Researcher: The target is a helix-turn-helix transcriptional regulator from Bacteroides.

Target sequence: MDWNFISTVKRHVENNIDNQSFNVETLCSLMGMSRTSFYNKLKSLTDQAPADYIRLIRLEYAIRLLKEGEHNITEISEMTGFNDARYFRQVFKKHFNVSPSQYGKKIREHR

Starting nanobody: QVQLVESGGGLVQPGRSLRLSCAASGYTLEDKVLAWYRQAPGKQRELVASIVSLLITIYADSVKGRFTISRDNGKNTVYLQMNSLKPEDTAVYYCNVDEGKYWGQGTQVTVSS

Predicted structure:
């Protein structure tokens, strides 16, 4: 039961990964749930508020693009639905303690 | 040929710990959805823990704070650390990759005094 919920949430976010207008309200609507009900269920299962969940999935997509090495940081921020590259760098560095370009260089060198 | 081999199960007393391992061959676990399920006699198989994505893990309410899922990409292995075991944790534990696509054979965990 709860696995189906998580899989559906993840699919909705991934299907909208580059859509900068995709937000918690859109996600709740797609899930057919009130904000309160959705928040409580997602937080209980993942320990993430919905906005944070969306942001984390976007960061994971950015990591995949950084591994490929075919796009600059501005392109990656747009392809993963971040509003701008400066915000993307700040969020990325908060989670990974290095800039996106440093991260990409390191993982390509370790290949 | 994809194979998932679980190990680490056994009989233990309540309050003790076990670490389950699931070693994969023929398939790289990095970047995949990884999960542990369990099935007790007469019950449906239930999700215990999952690495849903790089940054997000989930746990069943009954195991939160006691169980930890992790992965070692270098060993192509996923783990389940089970602390403070209770009789209610008695089940066959199954490794799962890619949301039901690949399953291991299961390893028995029995918690009994």
């Amino acid at each position: 039961m709860d696995w189906n919920f998580i899989s559906t949430v993840k699919r909705h976010v991934e299907n909208n990964i580059d859509n900068q207008s995709f937000n918690v309200e859109t996600l709740c609507s797609l899930m057919g749930m009130s904000r309160t009900s959705f928040y409580n269920k997602l937080k209980s299962l993942t320990d993430q508020a919905p906005a944070d969940y969306i942001r984390l999935i976007r960061l994971e997509y950015a990591i995949r693009l950084l591994k490929e090495g075919e796009h600059n940081i501005t392109e990656i921020s747009e392809m993963t639905g971040f509003n701008d590259a400066r915000y993307f760098r700040q969020v990325f560095k908060k989670h990974f303690n290095v800039s996106p370009s440093q991260y990409g260089k390191k993982i390509r060198e370790h290949r | 040929q994809v194979q998932l081999v679980e190990s680490g199960g056994g009989l233990v007393q309540p309050g003790r710990s076990l670490r389950l391992s699931c070693a994969a061959s023929g398939y790289t676990l990095e970047d995949k959805v990884l999960a542990w399920y369990r099935q007790a006699p007469g019950k449906q198989r239930e999700l215990v823990a999952s690495i849903v994505s790089l940054l997000i893990t989930i746990y069943a309410d009954s195991v939160k704070g006691r169980f930890t899922i992790s992965r070692d990409n270098g060993k192509n292995t996923v783990y389940l650390q089970m602390n403070s075991l209770k009789p209610e944790d008695t089940a066959v534990y199954y490794c799962n990759v890619d949301e039901g696509k690949y399953w291991g054979q299961g390893t028995q965990v029995t918690v009994s005094s």

Modeller: All the structures and binding effects here come from computation rather than measurement.

Researcher: Numbering sequentially along each chain, what do the binder substitutions V33P in CDR1 and S50G in CDR2 do?

Modeller: Computed binding goes up sharply, and this becomes the best design so far. Proline rests against the target's W3 as valine did, while glycine gives up most of serine's contact with that ring. Removing the serine side chain may give the bulky tryptophan room to settle, though neither substitution can be credited alone.

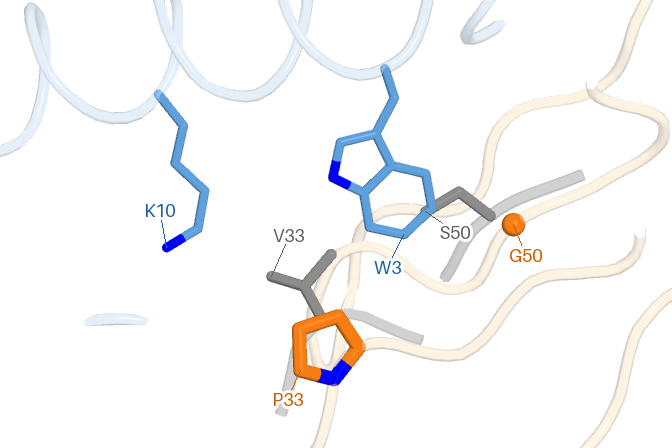
V33P and S50G near target W3 and K10, with old side chains in gray, new ones in orange and target residues in blue. Dashes in these pictures mark polar contacts in a single prediction; some don't hold up in repeat predictions, and the text doesn't count them.

Researcher: What about adding E99G and G100D in CDR3?

Modeller: That design is predicted to bind much more weakly, so neither is kept. The binder's E99 lies against target W3 and hydrogen-bonds to it, whereas glycine hardly reaches it. Position 100 has no steady contact before or after. Losing the glutamate's hold on the ring is a plausible cost in this pose.

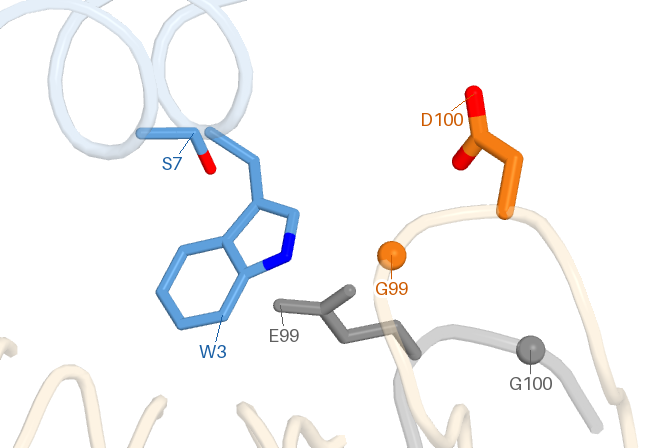
E99G and G100D with target W3 and S7.

Researcher: And L34P in CDR1 with L55V in CDR2?

Modeller: The pair is predicted to be very harmful and is dropped. The binder's L55 nestles against target L56, L59, E60 and F96, and its backbone hydrogen-bonds to E60. The shorter valine reaches only L56 and F96, and binder positions 53 to 55 all lose their hydrogen bonds to E60. Position 34 only grazes target W3 either way, but proline there could distort the strand.

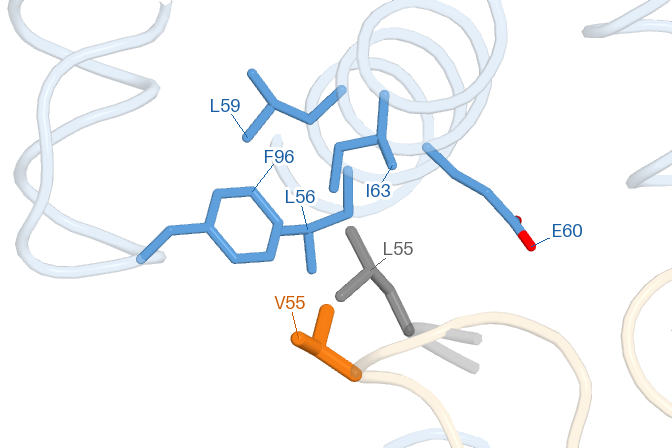
L55V among target L56, L59, E60, I63 and F96.

Researcher: How do L54F and I56S, both in CDR2, fare?

Modeller: They are predicted to be harmless but bring no gain, so the best design so far stands. Phenylalanine preserves leucine's contacts with target E60 and I63, including the backbone hydrogen bond. Serine gives up isoleucine's contacts with target K10 and I57 but hydrogen-bonds to target Y53, while the binder's S53 gains a bond to K10. New polar contacts may offset the lost packing.

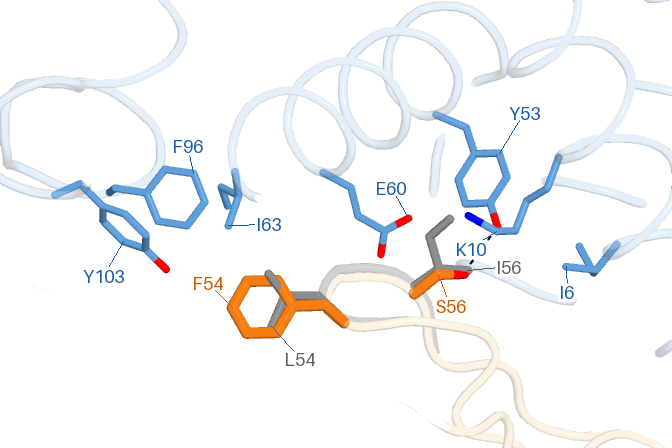
L54F and I56S with target K10, Y53, E60 and I63.

Researcher: What if L54V comes with L34F?

Modeller: Computed binding goes down, and both are left behind. Valine retains the backbone hydrogen bond to target E60 but loses leucine's packing against E60 and I63, which suggests that this position needs a longer side chain. Phenylalanine at 34, like leucine, makes only marginal contact with target W3.

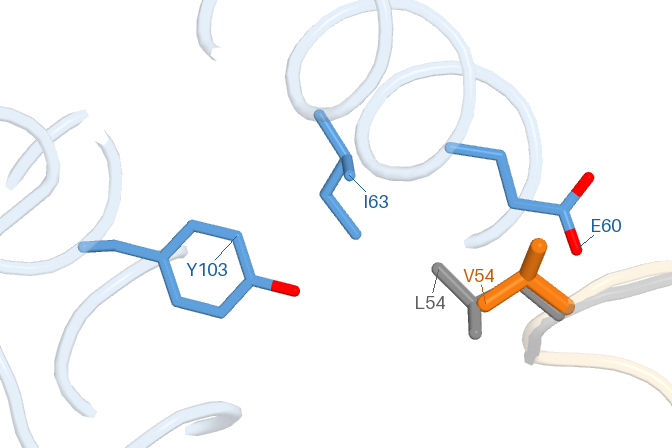
L54V beside target E60, I63 and Y103.

Researcher: What happens with V52A and I58V in CDR2?

Modeller: This is expected to be a much weaker binder and is not kept. The binder's V52 touches target W3 and I6, while alanine reaches only W3. Valine at 58 keeps isoleucine's partners, target W3, I6 and L45, but the binder's E99 loses its hydrogen bond to W3. Trimming both side chains probably leaves this hydrophobic patch underfilled.

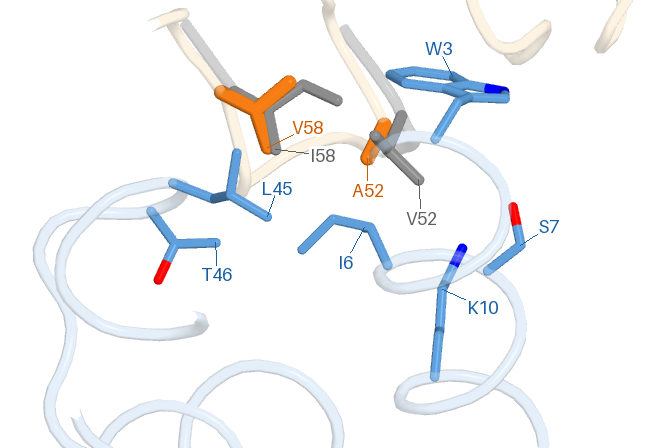
V52A and I58V with target W3, I6 and L45.

Researcher: And V52Y together with its neighbour S53D?

Modeller: Computed binding falls steeply, so the pair is discarded. The variant has no reliable placement, leaving its contacts unknown. Tyrosine may be too large for valine's place against target W3 and I6. Aspartate also puts a negative charge where serine hydrogen-bonds to target E60, which could repel it.

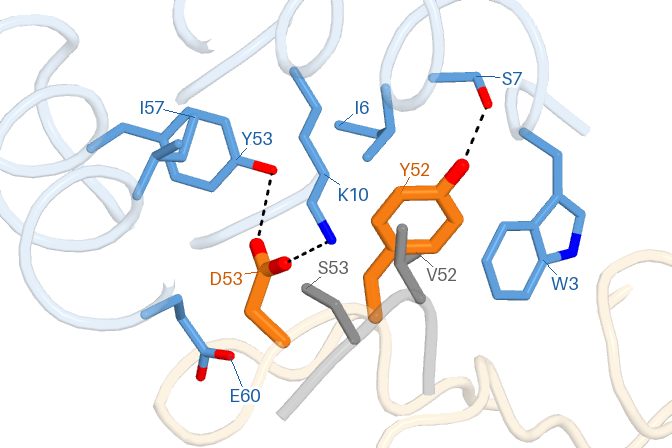
V52Y and S53D with target W3, I6, K10 and E60.

Researcher: What do V52G and E99L do?

Modeller: They are predicted to be very harmful and are not carried forward. Again the pose is too uncertain to read. Glycine removes the side chain that meets target W3 and I6, and leucine cannot supply glutamate's hydrogen bond to W3, so either could be responsible.

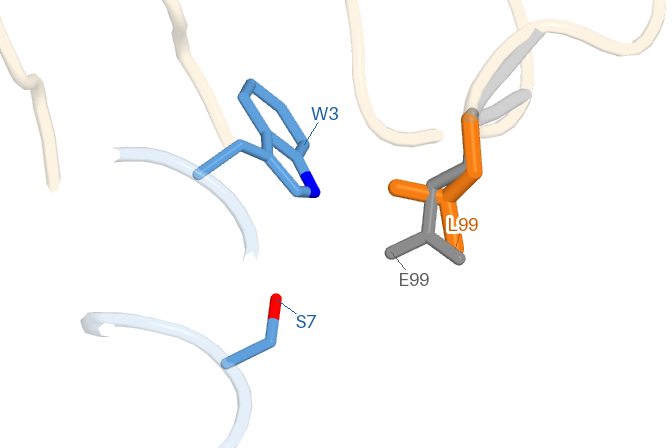
E99L near target W3 and S7, with the variant laid onto the earlier design's pose.

Researcher: How about G50L and I56F in CDR2?

Modeller: The design is predicted to bind far more weakly and is set aside. No trustworthy arrangement emerges, so crowding is only a guess. Leucine may fill the space that glycine leaves beside target W3, and phenylalanine may not fit where isoleucine meets target K10, Y53 and I57.

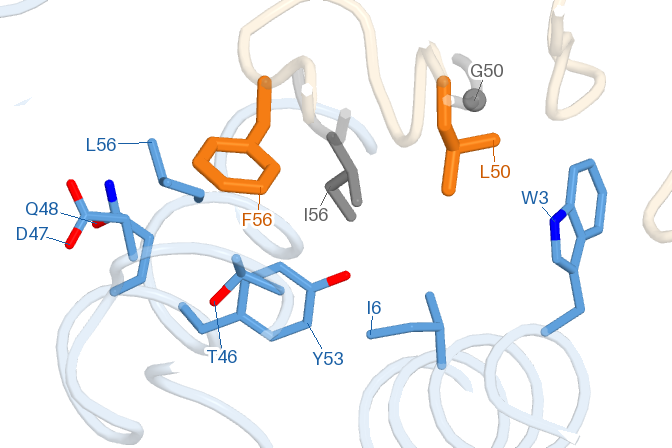
G50L and I56F with target W3, I6, Y53 and L56.

Researcher: What comes of V52L with I58K?

Modeller: This is expected to be a stronger binder and becomes the best design so far. The pose shifts, with leucine touching target W3 and T46 where valine touched W3 and I6. Lysine gives up isoleucine's contacts with W3 and I6, stays against target L45, hydrogen-bonds to the backbone of target S44 and forms a salt bridge with target D47. In the binder's framework, K64 also pairs with D47, while L47 leaves W3. Charge pairing with this acidic loop residue may more than repay the lost hydrophobic contact.

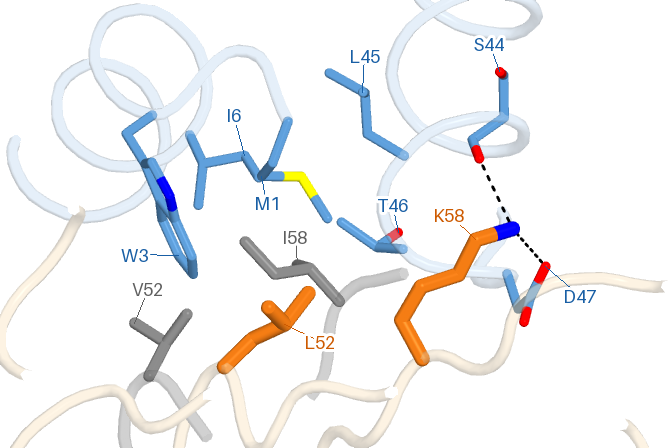
V52L and I58K with target W3, I6, S44, L45, T46 and D47.

Researcher: From there, what about K58I with G100D?

Modeller: Computed binding drops a long way, so K58 and G100 stay. Isoleucine returns to target W3 and I6 but cannot make lysine's bonds to S44 and D47. The pose shifts again, and the binder's L52 loses target T46. Aspartate at 100 finds no steady partner where glycine grazed W3, so the missing lysine seems the likelier cause.

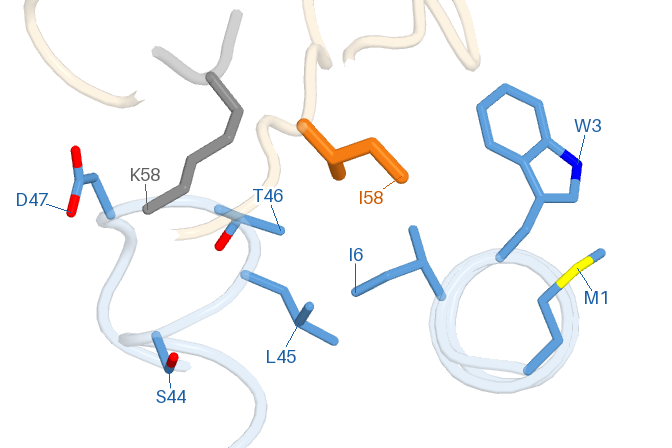
K58I with target W3, I6, S44, L45 and D47.

Researcher: What do E99G and G100D do on the design carrying L52 and K58?

Modeller: Here they are predicted to be helpful, giving a new best design so far. The binder's E99 rests against target W3, while G99 barely reaches it, and position 100 only brushes it before and after. These contacts do not explain the gain. However, E99 has no hydrogen bond to W3 to lose in this pose, which may be why the same pair is no longer costly.

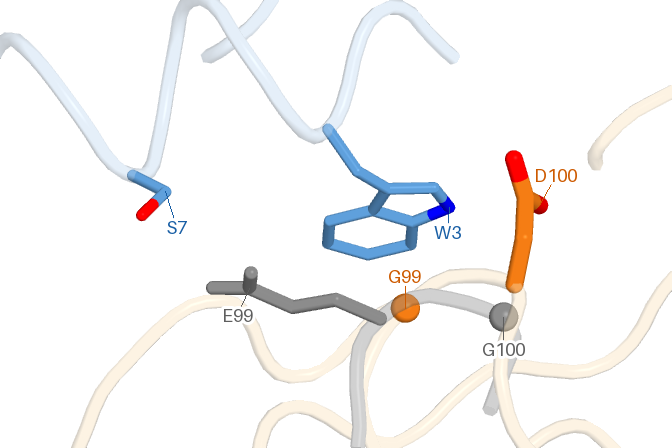
E99G and G100D beside target W3 and S7.

Researcher: And S53G with L54I in CDR2?

Modeller: That is expected to be a far weaker binder, and neither is kept. Serine touches target K10 and hydrogen-bonds to target E60, and glycine does neither. Isoleucine keeps leucine's contacts and adds target F96, but the binder's neighbouring L55 loses its hold on target E60 and I63. The hydrogen bonds around E60 appear to matter more than the added packing.

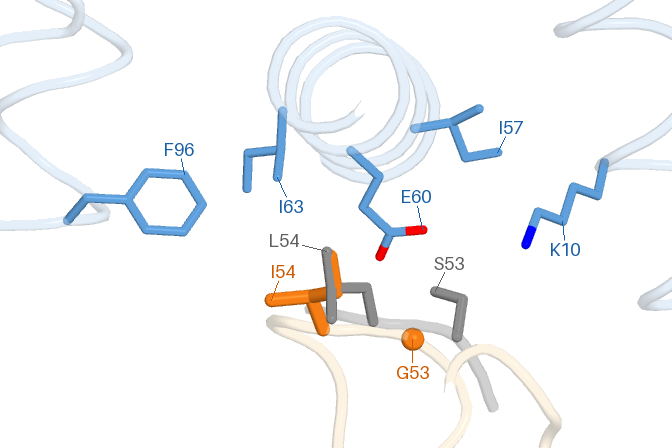
S53G and L54I with target K10, E60, I63 and F96.

Researcher: What if L54I is paired with K58R instead?

Modeller: The design is predicted to bind more weakly and is dropped. This time isoleucine loses leucine's contact with target I63. Arginine hydrogen-bonds to the backbone of target S44 and L45, but lacks lysine's salt bridge to D47 and its packing against M1, L45 and D47. A positive charge alone is apparently not enough to reproduce lysine's fit.

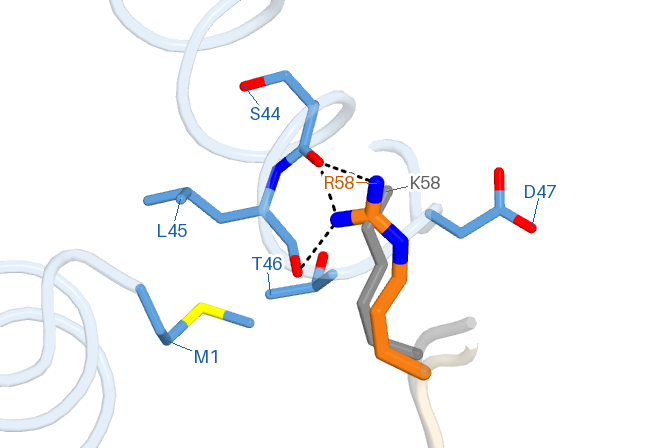
K58R with target M1, S44, L45 and D47.

Researcher: How do T57S in CDR2 and G99L in CDR3 fare?

Modeller: Together they are predicted to be harmful, so T57 and G99 remain. Serine, like threonine, only skims the target near T46. Leucine makes fuller contact with target W3 than glycine, and the binder's D100 gains a hydrogen bond to that ring, but its P33 loses contact with it. CDR3 may be gaining at the expense of a better contact from CDR1.

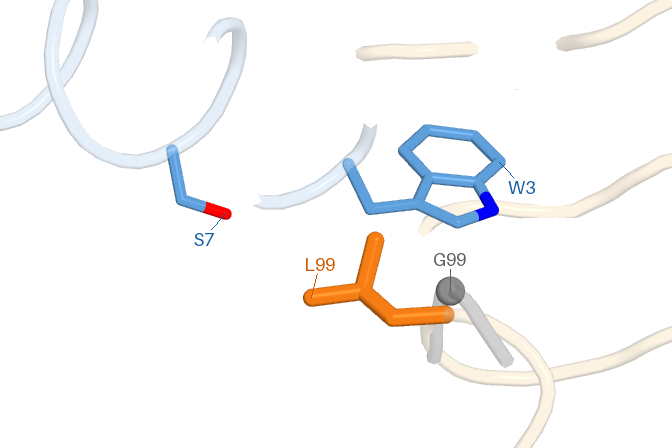
G99L near target W3 and S7.

Researcher: What about L55F with D100N?

Modeller: Computed binding goes down sharply, and both are rejected. Phenylalanine still meets target L56, L59, E60 and F96, but loses leucine's contact with I63 and its backbone hydrogen bond to E60. The binder's K64 also loses its salt bridge to target D47. Position 100 stays at the fringe of target W3, so the likelier explanation is that the larger ring unsettles CDR2.

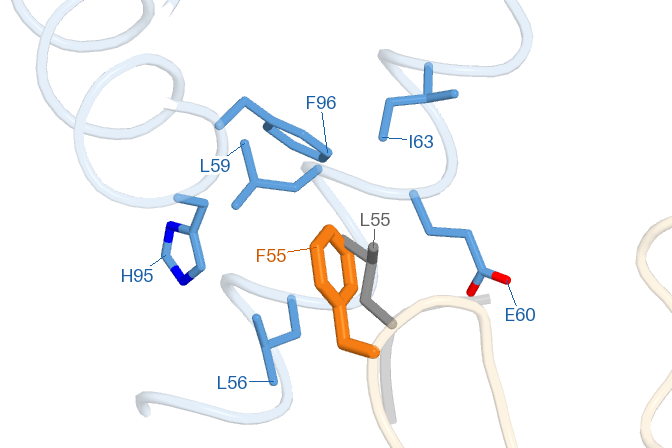
L55F among target L56, L59, E60, I63 and F96.

Researcher: Which design is best overall?

Modeller: The one carrying V33P, S50G, V52L, I58K, E99G and G100D. It is predicted to bind much more tightly than the starting nanobody, and its interface is modelled with confidence.

Final sequence: QVQLVESGGGLVQPGRSLRLSCAASGYTLEDKPLAWYRQAPGKQRELVAGILSLLITKYADSVKGRFTISRDNGKNTVYLQMNSLKPEDTAVYYCNVDGDKYWGQGTQVTVSS

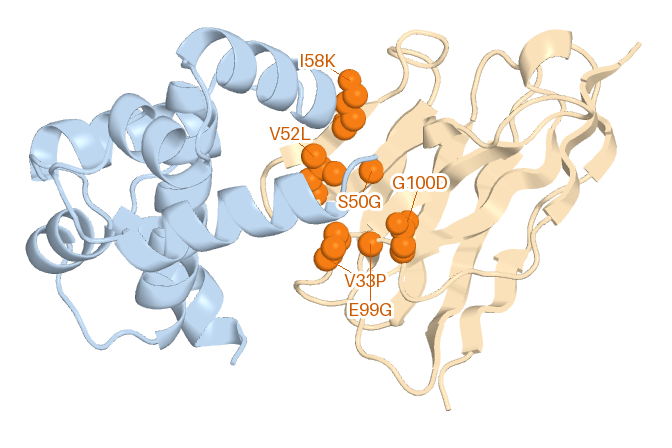
The whole final complex, with the target in pale blue, the binder in pale orange and side chains that differ from the start as orange spheres.

Researcher: What does this target want from a binder?

Modeller: The predictions favor an interface carried by CDR2, although paired substitutions make each position's preference an inference. Binder position 53 suits a small hydrogen-bonding serine, which joins the backbone of 54 and 55 in holding target E60. Leucine at 55 fits the hydrophobic patch of target L56, L59, I63 and F96. Leucine also suits binder position 54 and isoleucine 56, though phenylalanine and serine there are tolerated together. Lysines at binder positions 58 and 64 pair with target D47.

Around target W3, the predictions favor the binder's P33, A35 and hydrogen-bonding Y37, with glycine at 50 and a medium aliphatic side chain such as leucine at 52. G99 with D100 is favored only once L52 and K58 are present. The choices to avoid, as predicted, are tiny or aromatic residues at 52, bulk at 50, glycine or aspartate at 53, beta-branched residues at 54, valine or phenylalanine at 55, arginine in place of K58, and leucine at 99.